# Fitting a helical minibinder to a mixed greasy and acidic patch on a DUF2513 protein

This site poses a problem of mixed chemistry. Greasy side chains lie beside acidic ones, a few basic groups sit nearby, and stretches of backbone are open to hydrogen bonding. A binder must fill the nonpolar hollows without burying a charge badly.

The target is a DUF2513 domain-containing protein from Pseudoramibacter, and the binder is a small helical protein. The structures and binding effects described here are plausible, but all are computed predictions and none has been measured.

Target sequence: MKLNNDCVRDILLCIEGLSFGQTLEIPDLLNAYPQYSEDELTYTCLKLSEANLIECQIYTYINMSVPGISRIMDLTSEGHQFINKIRDKTVWAKIKSKLPEAVINSIPALIQAINSLAMK

Starting binder sequence: SSVQERYLALAEEFTDKNGKPINKALFFRDYERLKSGKMSYDEFMRRQLSRVDDEDYKRAVLDILREQ

Predicted starting complex, target first:
């Protein structure tokens, strides 16, 4: 599945808005962003967790082919640093217009691309 | 239209207390707790208004809930 950079930003903004101890579940994100499928939201959260930008509770059962997400809990320190760079809608639009046409299919590659475009 | 559709349209017309886009996922999280009986109506409304302090917004949310 391809990474959707707008989905990444939307999820990070939602998690940033949580009070300490509050959590989200995938249905909350699906209701808020019906343009994204449940699979796309789950995939994006898994990739954000792998890159250490968010904390989630992940579950597997014996017959599952992919992990599920039971709770989306917090941004990490790295997640906070990342969202600070892309929070502003105008800044985000400029960043997207300058991203390489080579598809950025990983969160680490997206971070590197944004850091190369970073404010001076 | 559904609560989801009406709220998504409403959220586009308002900002939070800090002038930022409303966190729509928090509304739906609270709404699920309201529906399941884990959150009272008074607590639900208190949470919504703590994020968006606007009388037109309050009335619109109440109207959406009334269609239950």
């Amino acid at each position: 599945m391809k990474l959707n950079n707008d989905c990444v930003r939307d999820i990070l903004l939602c998690i940033e808005g949580l009070s300490f101890g509050q959590t989200l579940e995938i249905p909350d994100l699906l209701n808020a962003y019906p343009q994204y499928s449940e699979d796309e939201l789950t995939y994006t959260c898994l990739k954000l967790s792998e890159a250490n930008l968010i904390e989630c509770q992940i579950y597997t059962y014996i017959n599952m082919s992919v992990p599920g997400i039971s709770r989306i809990m917090d941004l990490t320190s790295e997640g906070h640093q990342f969202i600070n760079k892309i929070r502003d809608k105008t800044v985000w639009a400029k960043i997207k217009s300058k991203l390489p046409e080579a598809v950025i299919n990983s969160i680490p590659a997206l971070i590197q691309a944004i850091n190369s475009l970073a404010m001076k | 239209s559904s609560v989801q559709e009406r709220y998504l349209a409403l959220a586009e017309e308002f900002t939070d207390k800090n002038g930022k886009p409303i966190n729509k996922a928090l509304f739906f999280r609270d709404y699920e707790r309201l529906k399941s009986g884990k959150m009272s109506y008074d607590e639900f409304m208190r949470r919504q208004l703590s994020r968006v302090d606007d009388e037109d917004y309050k009335r619109a949310v109440l109207d959406i809930l009334r269609e239950q």

On the target, L13, C14, L24, A32 and P34 offer nonpolar surface, E25 and D28 bring negative charge, and R71 and R87 bring positive charge. The binder meets this surface mainly with its first two helices. Each variant is built on the baseline, the best design so far; it replaces the baseline only if it is predicted to be better.

## F28T

This edit replaces a large aromatic side chain on binder helix 2 with a small polar one. The variant is predicted to bind much more weakly, and the baseline stays. In the baseline, F28 rests against target N31 and A32. With T28 the model finds no dependable placement, so no replacement contacts can be read. Lost nonpolar bulk is a likely reason.

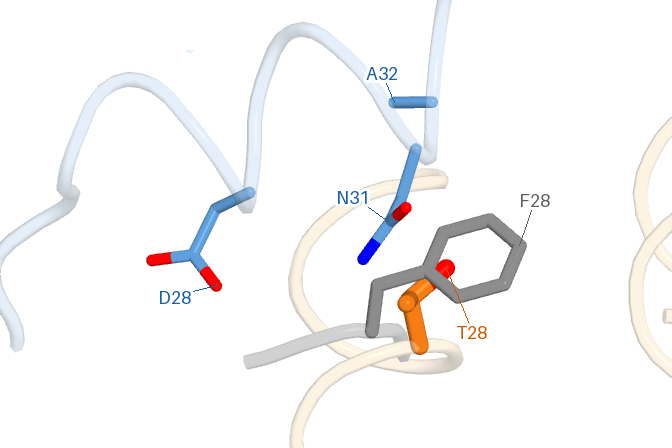
Close-up of F28T, with the old side chain in gray, the new one in orange and target residues D28, N31 and A32 in blue. In every panel, a dashed line is a polar contact in that particular model; some don't hold up in repeat predictions, and the text doesn't count them.

## Q4N + R29D

Q4N shortens a polar side chain on binder helix 1, while R29D reverses a charge on helix 2. Together they score far below the baseline, which is kept. Q4 hydrogen-bonds to the backbone of target N31 and lies against that residue. R29 forms a salt bridge with target E25 and touches D28, though target R71 is an unfavorable like charge nearby. Neither new residue has a reliable modelled position. D29 would probably be repelled by E25 and D28, but the pair does not show which edit does the harm.

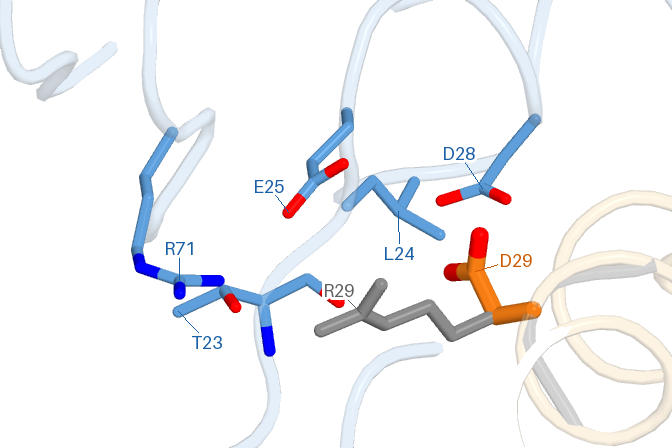
Close-up of R29D laid onto the earlier design's pose, with target residues T23, L24, E25, D28 and R71.

## I22V

This edit trims a nonpolar side chain in the binder loop before helix 2. The variant scores level with the baseline, so the edit is not carried forward. Neither I22 nor V22 has a steady target contact, which fits the flat result. Binder R29 gains a salt bridge with target D28 in this model, but without any clear predicted benefit.

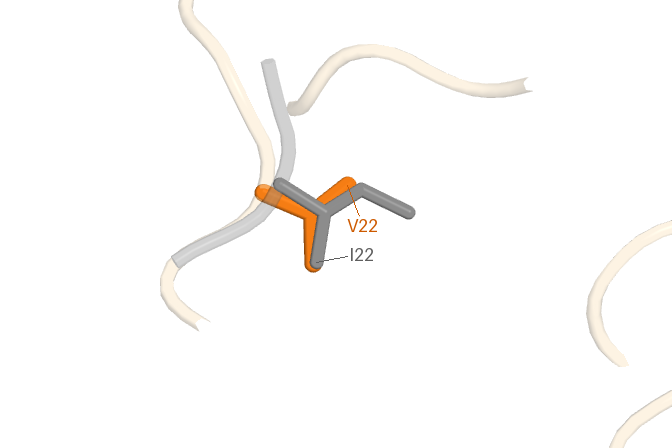
Close-up of I22V, with no target residue close enough to be drawn.

## A25V

Here a small nonpolar side chain on binder helix 2 becomes a bulkier nonpolar one. The modelled interface deteriorates, plainly though not drastically, and the baseline stands. A25 nestles against target C14, L24 and D28. V25 has no trustworthy placement there. Since both residues are nonpolar, the added size is the likelier problem.

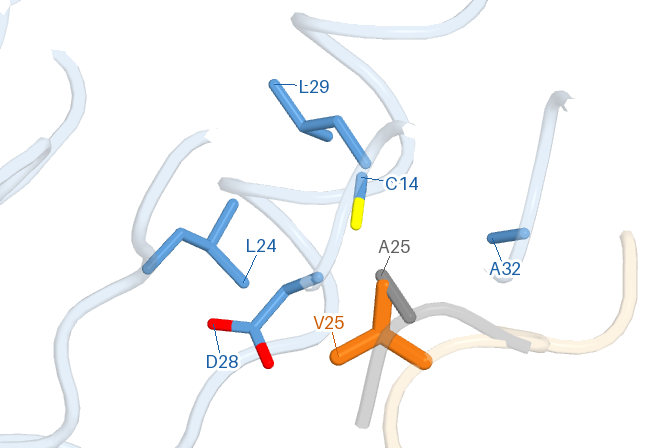
Close-up of A25V, with target residues C14, L24, D28, L29 and A32.

## K24L + F28L

Both edits put leucine on binder helix 2, one in place of a charged side chain and the other in place of an aromatic one. The variant is predicted to bind far worse and is dropped. K24 hydrogen-bonds to the backbone of target A32 and lies along A32 and Y33; F28 covers N31 and A32. Neither leucine is placed with confidence. L24 cannot make the lysine's side-chain hydrogen bond, which may contribute, but the two effects remain tangled.

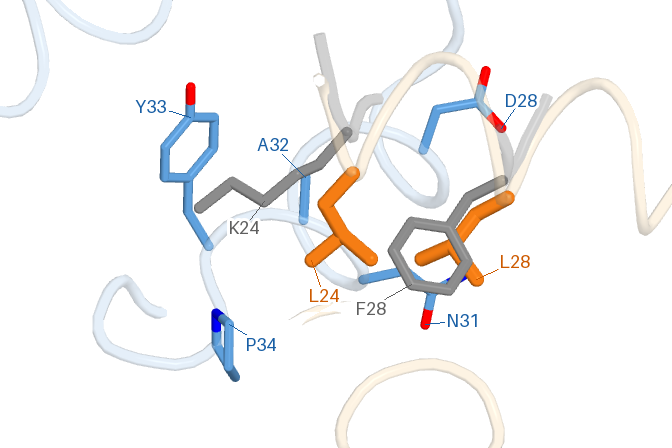
Close-up of K24L and F28L laid onto the earlier design's pose, with target residues D28, N31, A32, Y33 and P34.

## Q4F + L8H

On binder helix 1, Q4F swaps a polar side chain for an aromatic one, and L8H swaps a nonpolar one for a more polar ring. The modelled interface deteriorates sharply, leaving the baseline unchanged. Q4 supplies the hydrogen bond to the N31 backbone, while L8 sits against target A32 and P34. The model supports no definite contacts for F4 or H8. The pair plausibly loses both a polar link and a greasy contact, in unknown proportion.

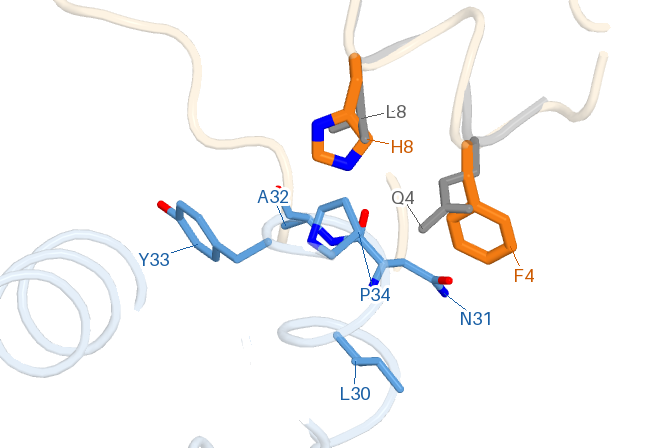
Close-up of Q4F and L8H laid onto the earlier design's pose, with target residues L30, N31, A32, Y33 and P34.

## A25Q

This edit brings a longer, polar side chain to the spot on binder helix 2 where A25 meets target C14, L24 and D28. It scores far below the baseline and is not kept. Q25 has no dependable modelled position. Its size and polarity both seem ill suited to this close, partly greasy contact.

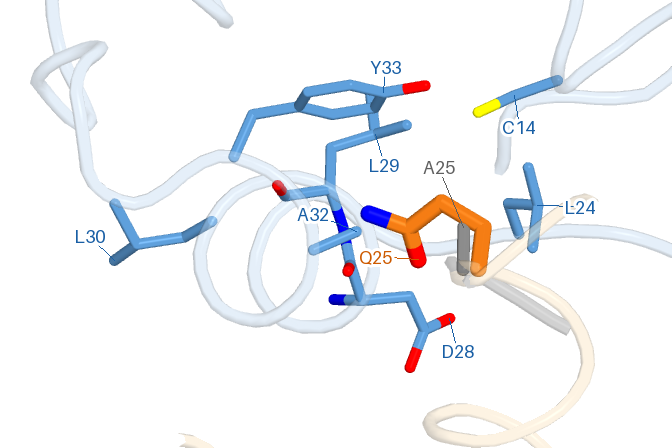
Close-up of A25Q laid onto the earlier design's pose, with target residues C14, L24, D28, L29, L30, A32 and Y33.

## E13N

E13N removes a negative charge from binder helix 1. Predicted binding is essentially unchanged, and the baseline stays. Neither E13 nor N13 steadily touches the target, so the position probably has little direct say in the interface.

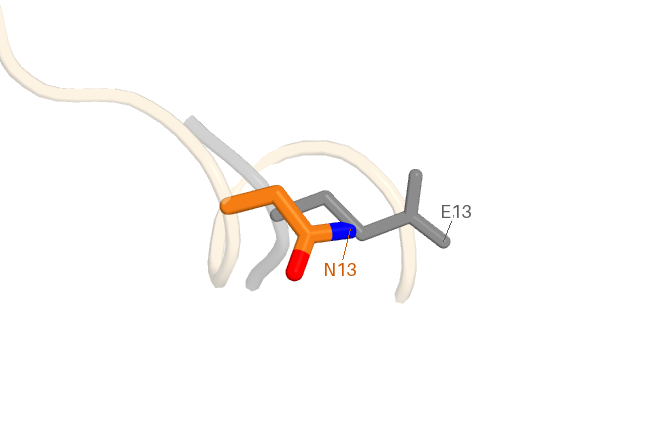
Close-up of E13N, with no target residue close enough to be drawn.

## K24P

Proline replaces lysine at the start of binder helix 2. The variant is predicted to bind far more weakly, so K24 remains in the baseline. K24 gives a side-chain hydrogen bond to the backbone of target A32 and also rests against A32 and Y33. P24 has no reliable placement. Proline's side chain cannot form that hydrogen bond, a likely part of the loss.

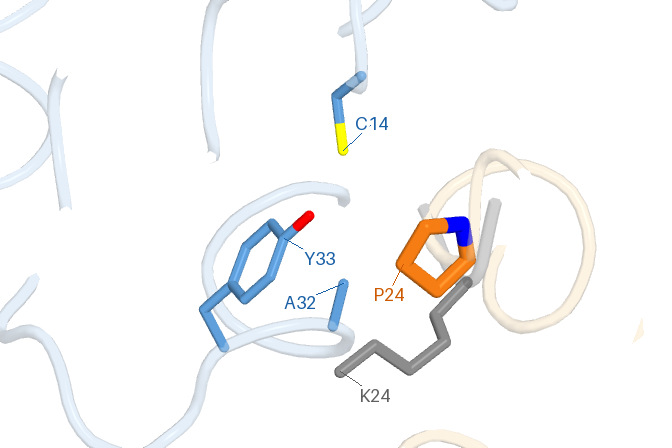
Close-up of K24P, with target residues C14, A32 and Y33.

## Q4L + F28L

Leucine enters both binder helix 1, at position 4, and helix 2, at position 28. The pair scores far below the baseline and is set aside. Q4 and F28 both touch target N31; Q4 also hydrogen-bonds to its backbone, and F28 reaches A32. No firm contacts can be assigned to either leucine. L4 cannot replace the glutamine's hydrogen bond, but how much each edit costs is unresolved.

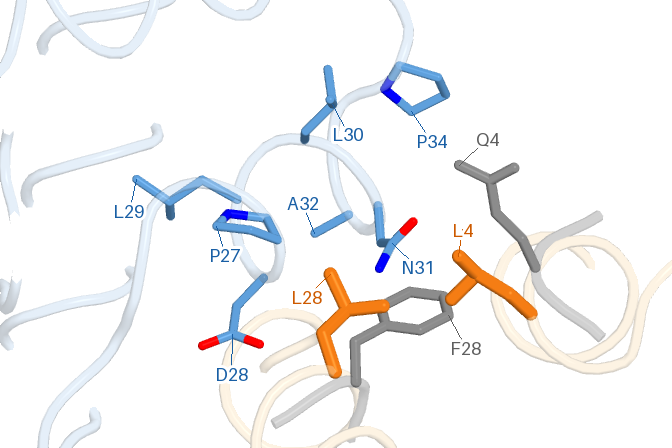
Close-up of Q4L and F28L laid onto the earlier design's pose, with target residues P27, D28, L29, L30, N31, A32 and P34.

## K24M + F28S

On binder helix 2, K24M removes a charge and F28S replaces a large aromatic ring with a small polar group. The modelled interface is far worse, and neither edit is carried forward. The baseline's K24 holds the A32 backbone and lies against A32 and Y33, while F28 covers N31 and A32. Neither new side chain settles convincingly. Loss of the lysine's polar contact and of the ring's bulk could both matter.

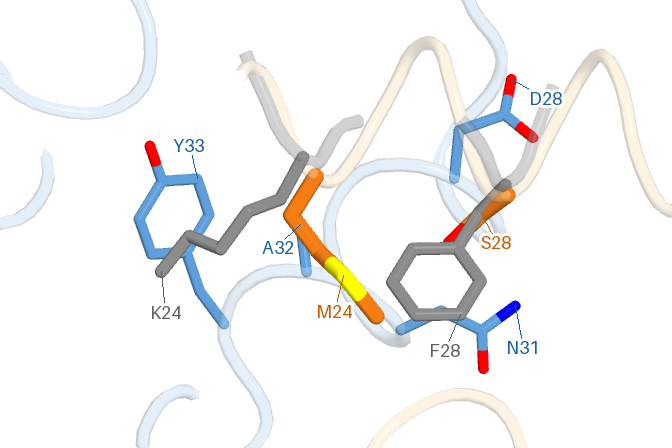
Close-up of K24M and F28S laid onto the earlier design's pose, with target residues D28, N31, A32 and Y33.

## L8Y + F28Q

L8Y places a larger aromatic side chain on binder helix 1, and F28Q places a polar one on helix 2. This variant is predicted to bind much worse than the baseline, which is retained. L8 normally meets target A32 and P34; F28 meets N31 and A32. Both replacements lack a confident position. The lost nonpolar surface at 28 is a plausible factor, but the result does not isolate it from the change at 8.

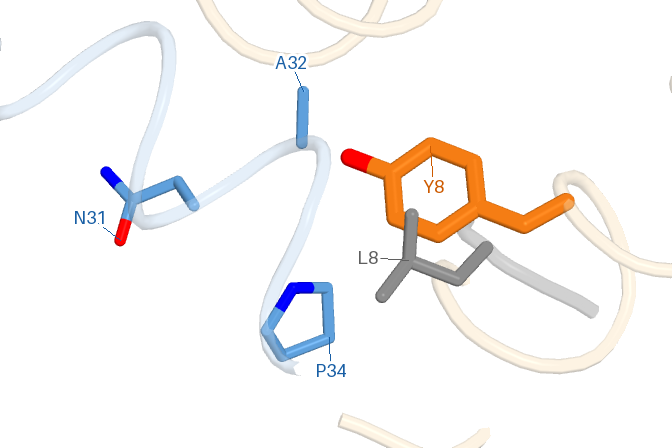
Close-up of L8Y, with target residues N31, A32 and P34.

## Q4D

Aspartate replaces glutamine on binder helix 1, making the side chain shorter and negatively charged. The variant scores far below the baseline, and Q4 stays. Q4 both touches target N31 and hydrogen-bonds to its backbone. D4 has no well-defined modelled contact. The change in length and charge probably spoils that interaction.

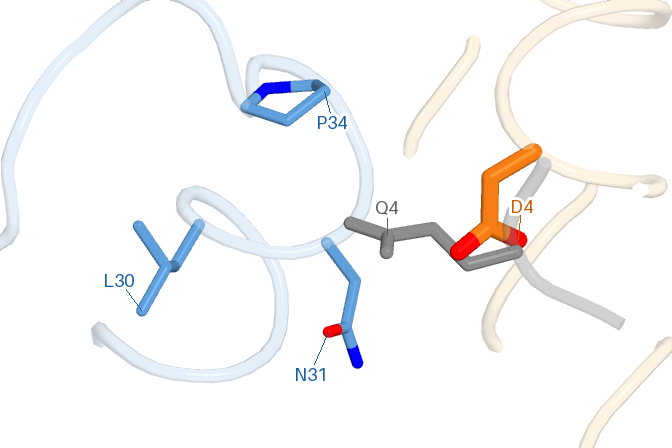
Close-up of Q4D, with target residues L30, N31 and P34.

## A25S

Serine adds a polar group at position 25 of binder helix 2 with little change in size. Predicted binding falls steeply, and the edit is rejected. A25 sits against target C14, L24 and D28, whereas S25 cannot be placed reliably. Polarity is the likelier fault here, because serine remains small.

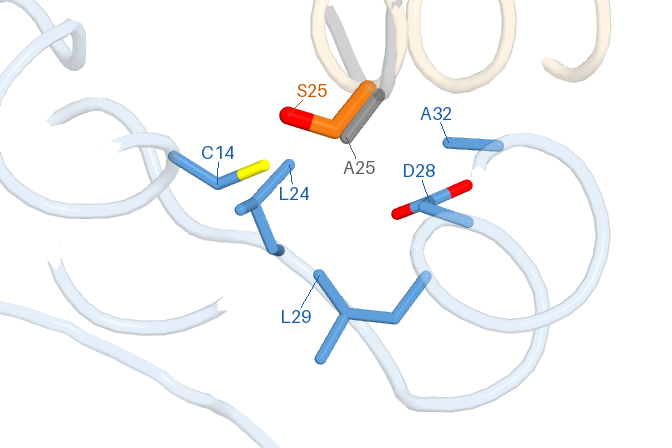
Close-up of A25S laid onto the earlier design's pose, with target residues C14, L24, D28, L29 and A32.

## Q4R + K24P

Q4R adds a long, positively charged side chain to binder helix 1, and K24P again puts proline on helix 2. The modelled interface deteriorates greatly, so the baseline is unchanged. At stake are the side-chain hydrogen bonds from Q4 to the N31 backbone and from K24 to the A32 backbone. Neither R4 nor P24 has a dependable pose. K24P alone is already far worse, so this variant says little about R4.

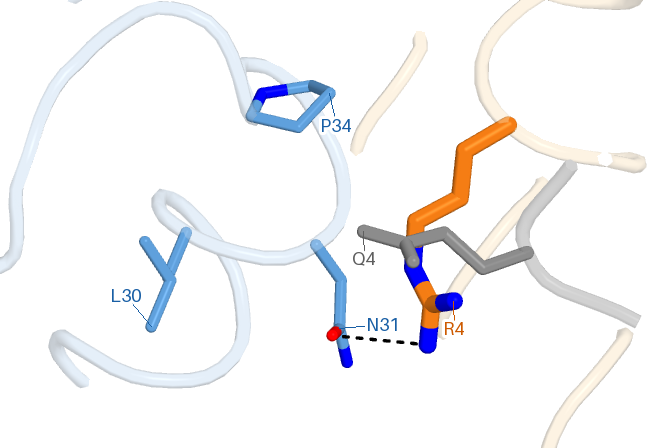
Close-up of Q4R, with target residues L30, N31 and P34.

## R29N + L62E

R29N replaces a positive charge on binder helix 2 with a shorter, neutral polar group; L62E puts a negative charge on helix 4. The variant is predicted to bind far better, and both edits enter the new baseline. R29 had a salt bridge with target E25 and touched D28, with R71 as a nearby like charge. The N29 side chain instead hydrogen-bonds to the T23 backbone and to D28, while its own backbone also hydrogen-bonds to D28. It rests against L24 and D28 as well. Trading the charge for these polar links may help, but L62E was not tested separately; position 62 has no steady target contact before or after.

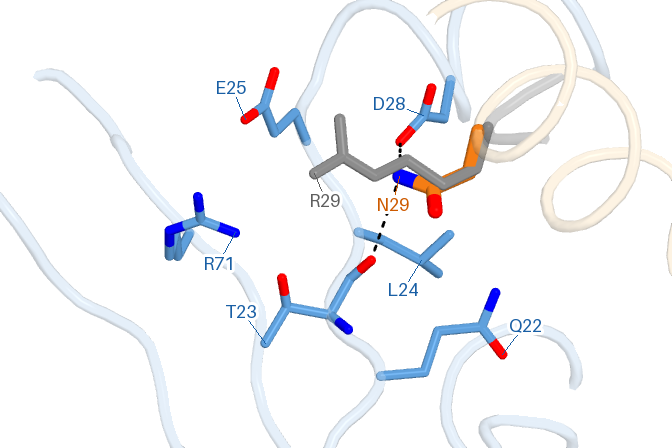
Close-up of R29N, with target residues Q22, T23, L24, E25, D28 and R71.

## E32R

This edit reverses a charge on binder helix 2. The variant is predicted to bind more tightly, and R32 joins the baseline. E32 had no steady target contact. R32 forms salt bridges with target E25 and D28 and lies against E25 and P27. Opposite charges offer a simple reason for the gain.

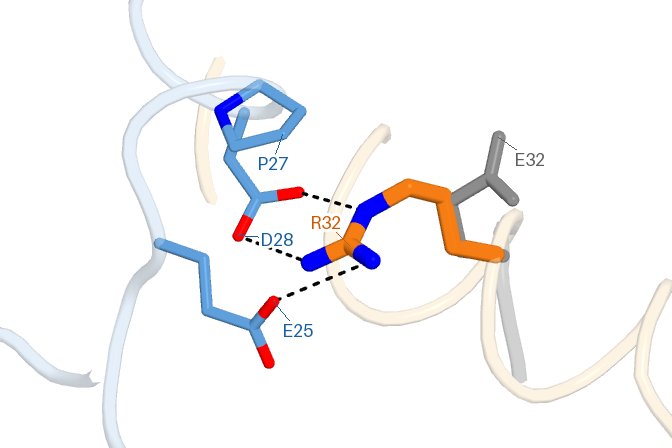
Close-up of E32R, with target residues E25, P27 and D28.

## K20R + K58I

K20R keeps a positive charge in the binder loop before helix 2, while K58I swaps a charge for a nonpolar side chain on helix 4. The pair scores above the baseline, and both edits are carried forward. K20 was near target R87, an unfavorable like charge. R20 still has that drawback but now rests against R87. Position 58 has no steady target contact in either design. These contacts do not clearly explain the gain, nor can it be assigned to one edit.

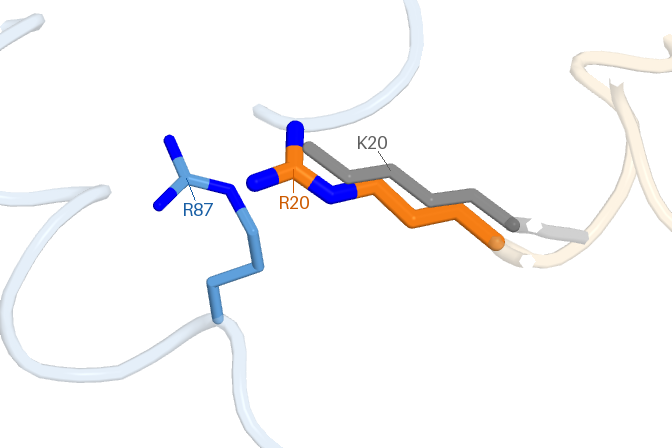
Close-up of K20R, with target residue R87.

## A25M + F28Y

On binder helix 2, A25M installs a much larger nonpolar side chain, and F28Y adds a polar hydroxyl to the aromatic ring. Together they are predicted to bind far more weakly, and the baseline keeps A25 and F28. A25 contacts target C14, L24 and D28, while F28 contacts N31 and A32. Neither M25 nor Y28 has a convincing placement. Extra bulk at 25 may be hard to fit, but the effect of Y28 is not isolated.

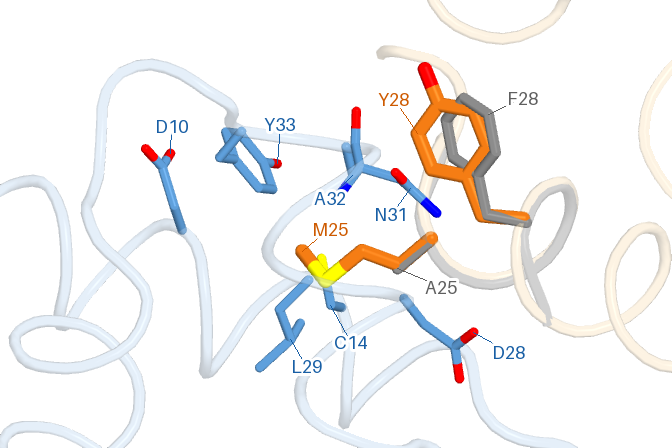
Close-up of A25M and F28Y laid onto the earlier design's pose, with target residues D10, C14, D28, L29, N31, A32 and Y33.

## The final design

The overall best carries R29N, L62E, E32R, K20R and K58I, and is predicted to bind far better than the starting design.

Final binder sequence: SSVQERYLALAEEFTDKNGRPINKALFFNDYRRLKSGKMSYDEFMRRQLSRVDDEDYIRAVEDILREQ

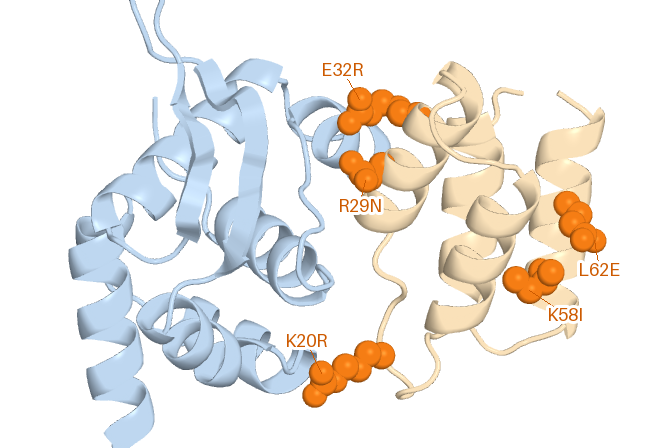
The whole final complex, with the target in pale blue, the binder in pale orange and the side chains that differ from the start as orange spheres.

## What this target wants from a binder

The predictions favor a nonpolar core framed by well-placed polar groups. Binder A25 faces target C14, L24 and D28, where the best choice tried is both small and nonpolar: valine is worse, and serine and glutamine are far worse. Methionine also fails, though only alongside another edit.

F28 covers target N31 and A32. Threonine alone is far worse, so a large nonpolar aromatic looks best; leucine, serine, glutamine and tyrosine all fail too, but only in pairs. L8, against A32 and P34, appears to suit a nonpolar side chain, with the same caution because histidine and tyrosine were tried only in combinations.

Q4 and K24 reach the backbones of target N31 and A32. The predictions favor keeping both: aspartate at 4 and proline at 24 are each far worse alone, while the other replacements were tested only in pairs. N23 and L26 also contact the target, at C14 and around G17, L18 and L24 respectively, but neither was varied.

Near the acidic E25 and D28, the clearest single gain is a positive charge at binder position 32. Asparagine at 29 makes a convincing set of polar contacts, though its benefit is not separated from L62E. An acidic residue at 29 is best avoided, with some doubt because R29D was paired with Q4N. Arginine at 20 can stay, but its contribution is uncertain given the nearby like charge of R87.